# Reshaping a nanobody against methylmalonyl-CoA epimerase

The starting design was a 119-residue nanobody that had no well-defined way of sitting on its target, a bacterial methylmalonyl-CoA epimerase. Every structure and binding effect described here was computed, and none was measured.

Target sequence: MFNKFHHIGVAVKDMDAAIALYESMGAKLLARETSADGATDLAMLDLGGDLIEPISPISEDSPLAKFIEERGEGLHHVAFDVKNIDGVLADMKAQGFELIDEKSRPGFGGHLIAFIKPKSTMGTLWELVEDV

Starting nanobody: EVQLVESGGGLVQAGGSLRLSCAASGFTFGTYRMGWYRQAPGKQRVVVASISGKGSPYYANSVKGRFTISRDNAKNTVYLQMNSLKPEDTAVYYCARLDSEDYLYKISWGQGTQVTVSS

Folding the sequences together gives this model.
Amino acid sequence: MFNKFHHIGVAVKDMDAAIALYESMGAKLLARETSADGATDLAMLDLGGDLIEPISPISEDSPLAKFIEERGEGLHHVAFDVKNIDGVLADMKAQGFELIDEKSRPGFGGHLIAFIKPKSTMGTLWELVEDV
Amino acid sequence: EVQLVESGGGLVQAGGSLRLSCAASGFTFGTYRMGWYRQAPGKQRVVVASISGKGSPYYANSVKGRFTISRDNAKNTVYLQMNSLKPEDTAVYYCARLDSEDYLYKISWGQGTQVTVSS
């Protein structure tokens, strides 16, 4: 069902500081962009072939800003690489997973993404990613 | 049921202007971030602008200074004023409601309205 691990997402208040911290440890910034919904500043860093995605809220009314206010900065989600993401979502729903996204949507770099409700995954926010 | 109905699209010459409207119903309009997205042929649907319930806007870099998003909470309507239009702005424009769920936005879409900018 999943091909491989894709990345971890980490919630941060200060994107510039987060990028600098990871770069000081040997990570390489691959890209930085605003999310497709306009709510989130995103960066992707490569550390030895493993990906780390700092995410920061653009506005204080965003859901990510609420996450940081209530839960603090830190681990936000884990992401898994898949093929045929809409097919995987349908299969997971048939198996009894509760989905946040029943259909994929545009994510970082124009790749397709979808989120699974943490209640179905022992409390961890799961993201599915299909590279396009 | 969430309903978002776009209007105001059409054919316009480069350098011209259009004003899009989105009539919203089936939810408490004033508390939700609303947005305009567009999808050009063969491209992914991407944000153009969004506006918080309190009226704070966001603009994609490609439209800053040319487009203005606004809302009228008494009329449950969100607007996109598009000035200095370019052929690159040709797309189907979608009204969107951004609903917070599990610390993420879940998006409800309108049916879309075509904007075509001729050179």
């Amino acid at each position: 069902m999943f091909n491989k691990f894709h990345h971890i997402g980490v919630a941060v208040k200060d994107m510039d500081a987060a990028i600098a911290l990871y770069e000081s440890m040997g990570a390489k910034l691959l890209a930085r962009e605003t999310s497709a919904d306009g709510a989130t500043d995103l960066a992707m860093l490569d550390l030895g072939g493993d990906l780390i995605e700092p995410i920061s809220p653009i506005s204080e009314d965003s859901p990510l800003a609420k996450f940081i206010e209530e839960r603090g900065e830190g681990l936000h989600h884990v992401a898994f690489d898949v093929k045929n993401i809409d097919g995987v979502l349908a299969d997971m729903k048939a198996q009894g997973f509760e989905l946040i996204d029943e259909k994929s949507r545009p994510g970082f770099g124009g790749h397709l993404i979808a989120f699974i409700k943490p209640k179905s995954t022992m409390g961890t926010l799961w993201e599915l990613v299909e590279d396009v | 049921e969430v309903q978002l109905v776009e209007s105001g699209g059409g054919l316009v010459q480069a350098g011209g202007s259009l004003r899009l409207s989105c009539a919203a119903s089936g939810f408490t309009f004033g508390t939700y971030r609303m947005g305009w997205y567009r999808q050009a042929p063969g491209k992914q649907r991407v944000v153009v602008a969004s506006i918080s319930g309190k009226g704070s806007p966001y603009y994609a870099n490609s439209v800053k200074g040319r487009f203005t998003i606004s809302r009228d909470n008494a009329k449950n309507t969100v607007y996109l004023q598009m000035n200095s239009l370019k052929p690159e702005d040709t797309a189907v424009y979608y009204c969107a409601r951004l609903d917070s769920e599990d610390y993420l936005y879940k998006i409800s879409w309108g049916q879309g309205t075509q904007v075509t900018v001729s050179s």

Residues are numbered sequentially along each chain, not by an antibody scheme. Each step modified the baseline, the best design up to that point.

## 1. Position 98

The first step changed L to N at position 98 in CDR3, where the leucine had no assignable partner. This was expected to reduce affinity and was discarded. With a polar amide replacing the hydrocarbon, the nanobody still lacked a reliable placement, so no contact explained the loss.

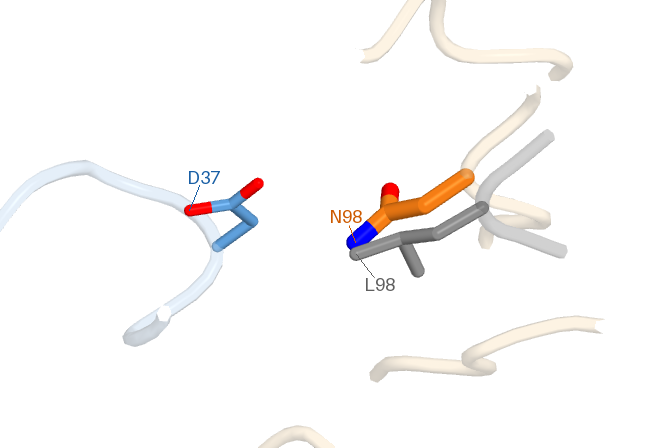
L to N at position 98, with the old side chain gray, the new one orange and target D37 blue. These views use one predicted model apiece and draw its polar contacts as dashes; some don't hold up in repeat predictions, and the text doesn't count them.

## 2. Positions 104 and 106

Two CDR3 residues with no established contacts changed together: L to W at position 104 and K to T at position 106. Expected affinity fell, and the baseline stood. The complex remained uncertain, and the added bulk could not be separated from the lost charge.

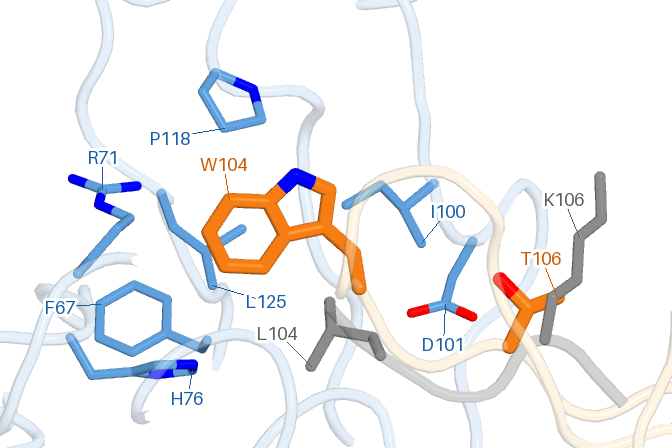
L to W at position 104 and K to T at position 106, with target residues including F67, H76 and I100.

## 3. Position 103

Changing Y to K at position 103 replaced a CDR3 aromatic, its partners unknown, with a flexible cation. The lysine was expected to reduce affinity and was not kept. No dependable pose emerged to show why.

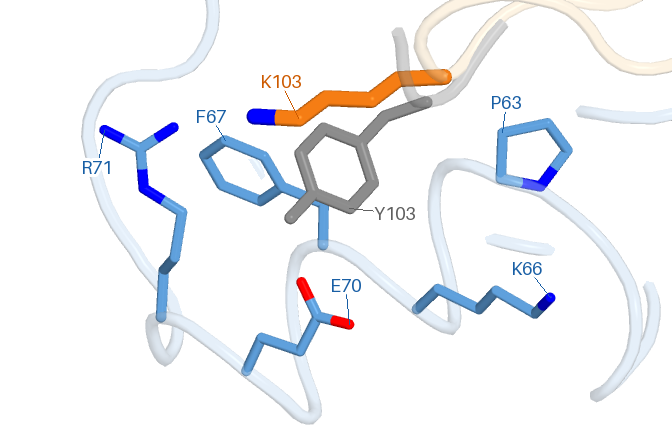
Y to K at position 103, with target P63, K66, F67, E70 and R71.

## 4. Positions 52 and 103

This step combined S to T at position 52 in CDR2 with Y to F at position 103, neither having defined contacts. Although it only added a methyl and removed a hydroxyl, the pair lowered expected affinity and was dropped. Both the binding mode and the cause stayed unresolved.

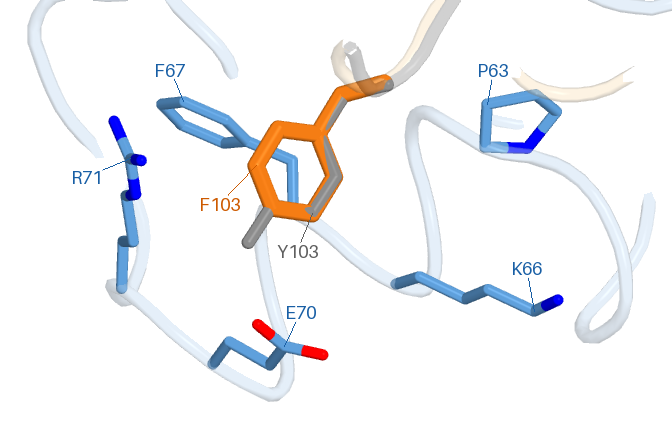
Y to F at position 103, with target P63, K66, F67, E70 and R71.

## 5. Positions 33 and 103

Next came R to H at position 33 in CDR1 and Y to L at position 103, again without known partners. A reduction in affinity was expected, so the starting design remained the baseline. A charge and a phenol ring were gone, but the model was too uncertain to implicate either.

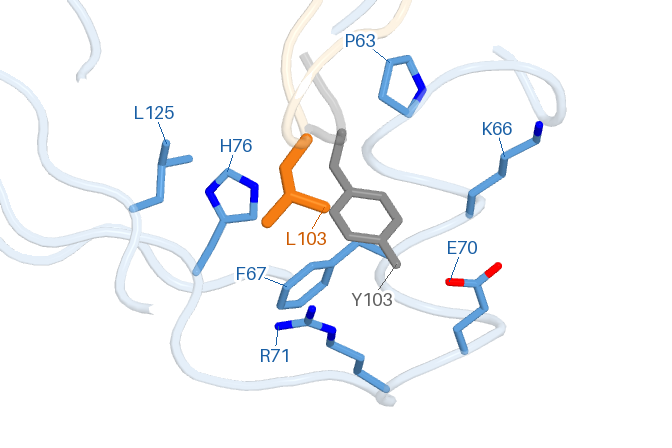
Y to L at position 103, with target residues including F67, R71 and H76.

## 6. Positions 33 and 58

On the same unplaced baseline, R to K at position 33 accompanied Y to N at position 58 in CDR2. Together they were expected to reduce affinity, and neither was retained. Lysine preserved the charge, but there was no trustworthy interface in which to judge either change.

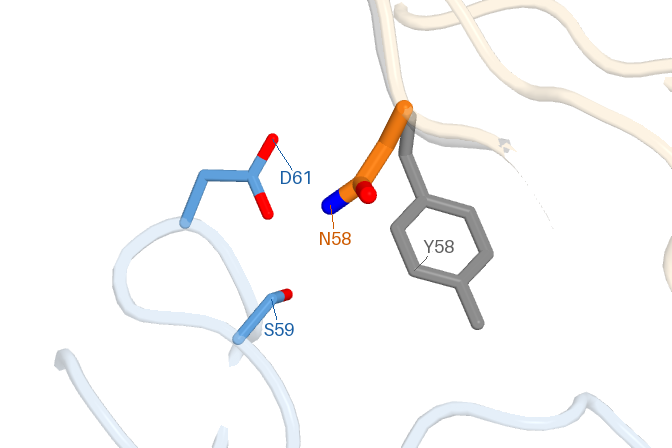
Y to N at position 58, with target S59 and D61 and the old binder superimposed on the new pose.

## 7. Position 58

Y to D at position 58 put a short acid in place of a ring with no assigned contacts. Expected affinity declined, and the tyrosine stayed. This variant also failed to settle on the target, leaving the result unexplained.

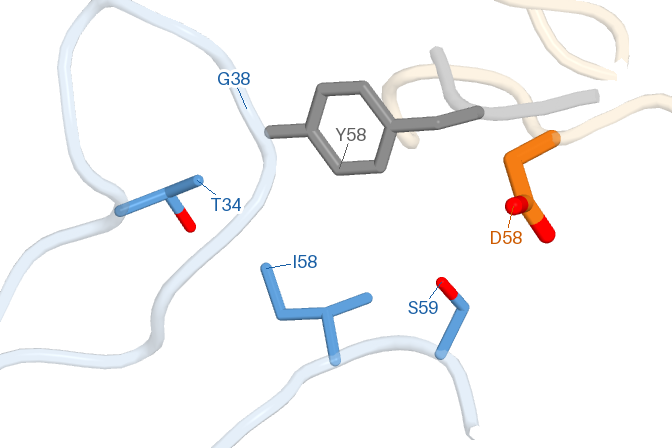
Y to D at position 58, with target T34, G38, I58 and S59.

## 8. Position 104

L to V at position 104 shortened a hydrophobic CDR3 side chain whose partners were undefined. The change was expected to enhance affinity greatly, and the variant became the baseline.

The nanobody now had a credible pose, with V104 resting against target I100 and F115. A compact, beta-branched side chain probably fitted this hydrophobic patch better than leucine and helped the loop seat itself. The tryptophan result in step 2 agreed with a size limit, although a second change complicated that comparison.

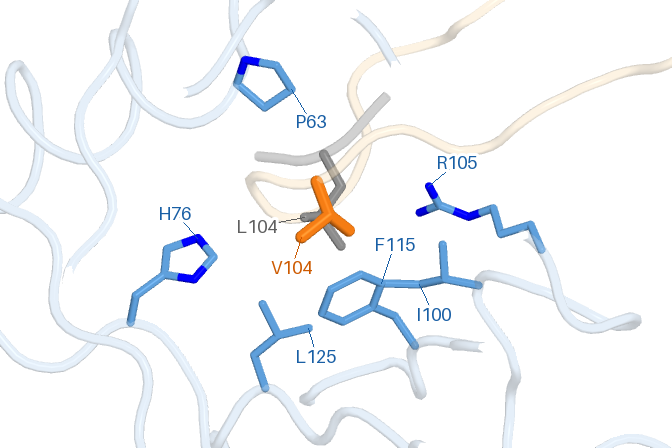
L to V at position 104, with target residues including I100, F115 and L125.

## 9. Positions 53 and 105

This step paired G to S at position 53 in CDR2 with Y to F at position 105 in CDR3. The glycine had only grazed target D61. The tyrosine had lain against target D37, A39 and P63, with a backbone hydrogen bond to target R105. A large enhancement of affinity was expected, and both changes were carried forward.

S53 made no lasting contact, while F105 kept all the tyrosine's partners, so the contacts did not explain the gain. Removing the hydroxyl may have eased burial of the ring, but neither change was tested alone.

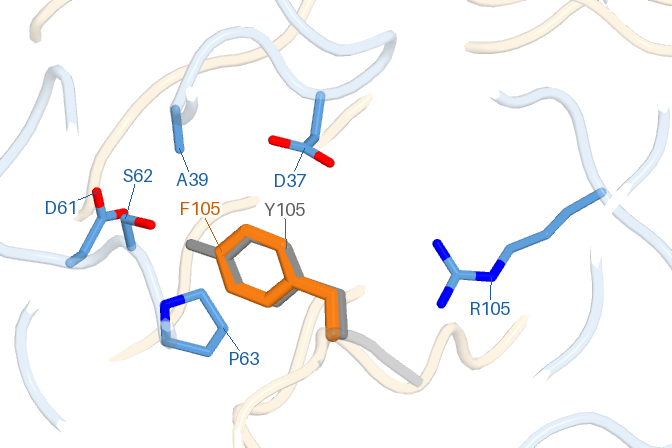
Y to F at position 105, with target residues including D37, A39, P63 and R105.

## 10. Position 105

F to L at position 105 substituted an aliphatic side chain for the ring touching target D37, A39 and P63. This was expected to reduce affinity sharply, so F105 stayed.

Leucine touched target D37 and R105 and kept the backbone hydrogen bond, but no longer reached A39 or P63. Binder D102 also lost its salt bridge to target K117. New contacts from binder Y37 to target A36, and from binder E101 to target I100, did not compensate. The site apparently needed the breadth of a flat ring as well as hydrophobicity.

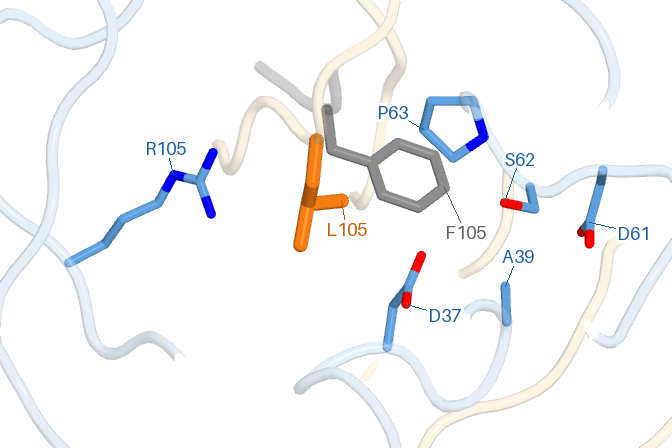
F to L at position 105, with target residues including D37, A39, P63 and R105.

## 11. Positions 33 and 102

The changes were R to Y at position 33 and D to N at position 102. The arginine had formed a salt bridge with target D61 and hydrogen bonds to target S59 and the D37 backbone. The CDR3 aspartate had paired with target K117 while touching target I100 and P118. Affinity was expected to fall, and the baseline held.

Y33 lay against target A39 and D61 and hydrogen-bonded to S59 and D61, but lost the D37 bond. N102 kept only the packing. Binder S50, S53 and Y58 gained contacts, yet both salt bridges were gone, suggesting that neutral substitutes served poorly at one or both charged sites.

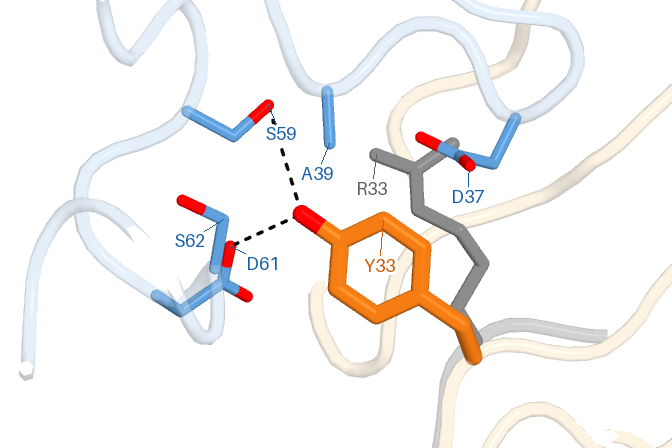
R to Y at position 33, with target D37, A39, S59, D61 and S62.

## 12. Positions 98 and 103

L to H at position 98 came with Y to T at position 103. The leucine had touched target D37. The tyrosine had stretched along target K66, F67 and R71, making a hydrogen bond to E70 and a backbone one to H76. Expected affinity dropped steeply, and the pair was rejected.

H98 still met target D37, and binder F105 picked up target S62. T103 kept target F67 and added a further bond to H76, but gave up K66, E70 and R71. Threonine was probably too short to cover that helix face, although the more polar residue at position 98 may have contributed.

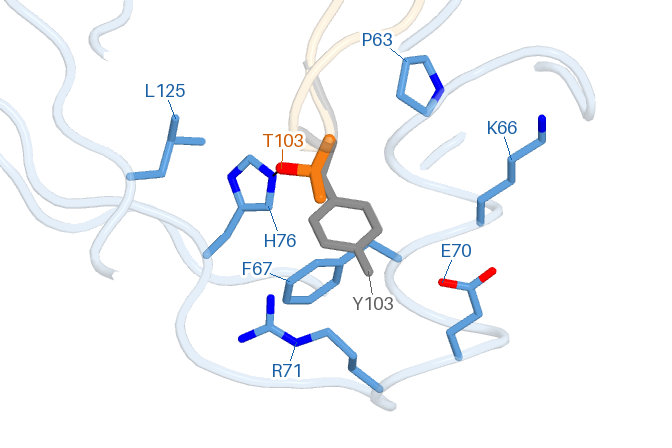
Y to T at position 103, with target residues including K66, F67, E70, R71 and H76.

## 13. Position 29

F to V at position 29 trimmed a CDR1 residue that had no persistent contact with the target. Affinity was expected to remain essentially unchanged, and the baseline was kept. The valine likewise stayed off the interface, which probably explained the indifference, even though binder R33 gained contact with target A39 and binder S53 a backbone hydrogen bond to target D61.

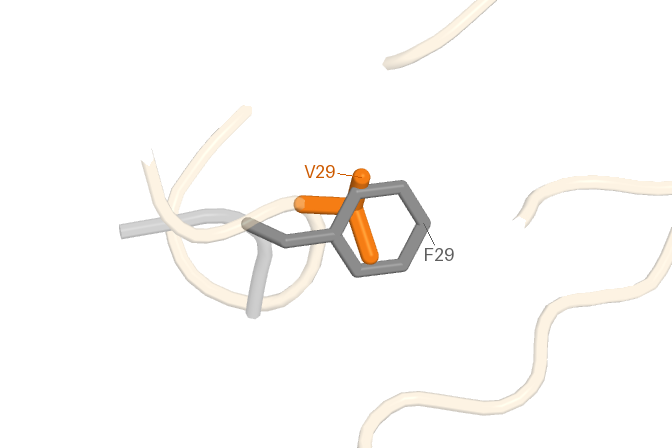
F to V at position 29, with no target residue near enough to be drawn.

## 14. Positions 101 and 105

Here E to V at position 101 was combined with F to Y at position 105. The glutamate had formed a salt bridge with target K117, and the ring had covered target D37, A39 and P63. The combination was expected to reduce affinity and was set aside.

V101 traded the salt bridge for packing against target I100, while Y105 kept the ring's contacts. Elsewhere, binder R33 lost its bond to target D37, binder Q44 left target L112, and binder K54 lost its salt bridge to target E60. Poorer charge pairing was a plausible cause, but so was the restored hydroxyl.

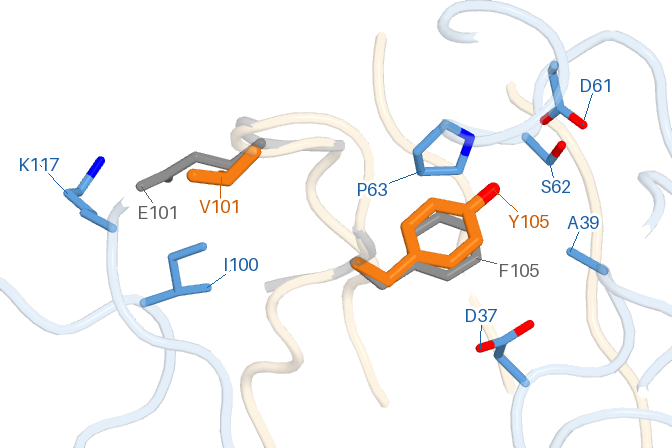
F to Y at position 105 and E to V at position 101, with target residues including D37, P63, I100 and K117.

## 15. Positions 33 and 58

R to Y at position 33 returned, now with Y to W at position 58. The arginine had engaged target D37, S59 and D61, and binder Y58 had rested on target T34 and G38. A large reduction in affinity was expected, and neither change survived.

Y33 behaved as in step 11, W58 kept the same partners despite its larger ring, and binder S53 gained a hydrogen bond to target D61. The missing arginine salt bridge was again a suspect, though the bulk of tryptophan could have added its own cost.

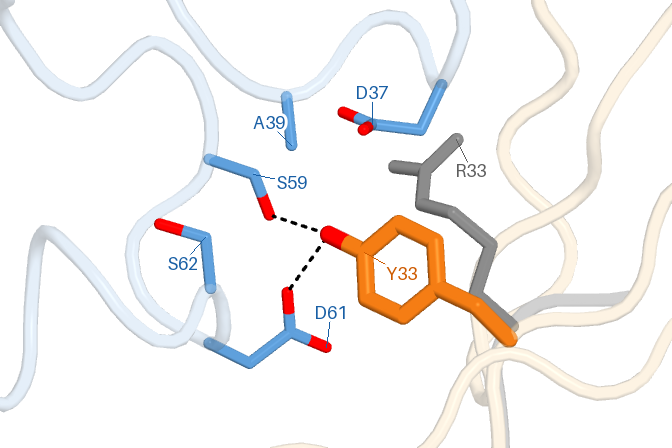
R to Y at position 33, shown with target D37, A39, S59, D61 and S62.

## 16. Positions 53 and 100

Two serines became branched hydrophobic residues: S to V at position 53 and S to I at position 100. The first had lacked a stable partner, and the second, in CDR3, had touched target P63. Together they were expected to enhance affinity, and both entered the baseline.

V53 packed against target D61 and made a backbone hydrogen bond to it, while binder I100 stayed on target P63. Binder R33 added packing with target A39 and D61, as did binder Y58 with target D37, though binder Y37 left target P106. The larger side chains probably fitted more snugly around D61 and the proline ring, but their shares could not be separated.

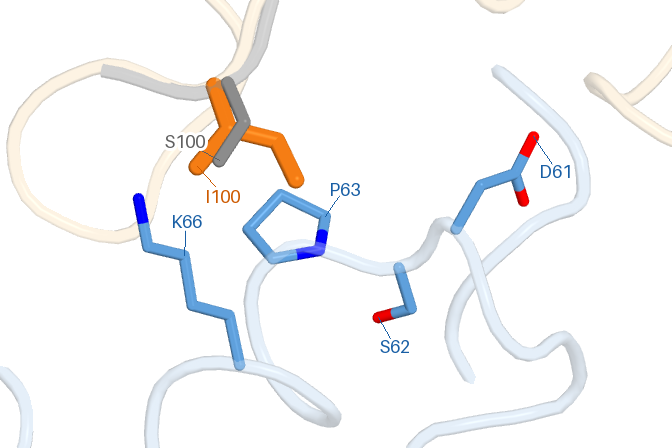
S to I at position 100, with target D61, S62, P63 and K66.

## The resulting design and what the target favored

The best design came from step 16. It carried G to V at position 53, S to I at position 100, L to V at position 104 and Y to F at position 105. Its modelled interface was well defined, and its expected affinity was far above that of the start.

Final nanobody: EVQLVESGGGLVQAGGSLRLSCAASGFTFGTYRMGWYRQAPGKQRVVVASISVKGSPYYANSVKGRFTISRDNAKNTVYLQMNSLKPEDTAVYYCARLDIEDYVFKISWGQGTQVTVSS

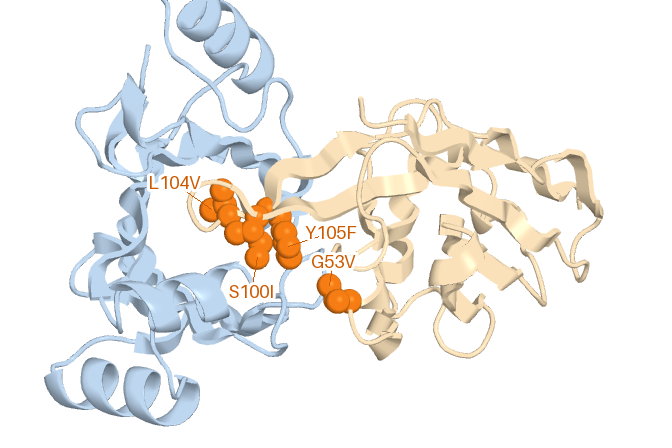
The whole final complex, with the target pale blue, the binder pale orange and side chains that differ from the start as orange spheres.

The predictions favored an interface built around CDR3. The firmest evidence, from single changes, supported a compact valine at position 104 against target I100 and F115, and an aromatic ring at position 105 across target D37, A39 and P63, probably best as phenylalanine.

Paired changes suggested keeping tyrosine at position 103 along the target helix from K66 to R71, acids at positions 101 and 102 beside target K117, and arginine at position 33 facing target D61. They also supported tyrosine at position 58 over target T34 and G38, and branched hydrophobic residues at positions 53 and 100, taken together.

The predictions argued against larger side chains at position 104, losing the ring at position 103 or 105, and neutralizing the salt-bridging residues. Extra contacts elsewhere did not rescue variants that gave up those rings or charges.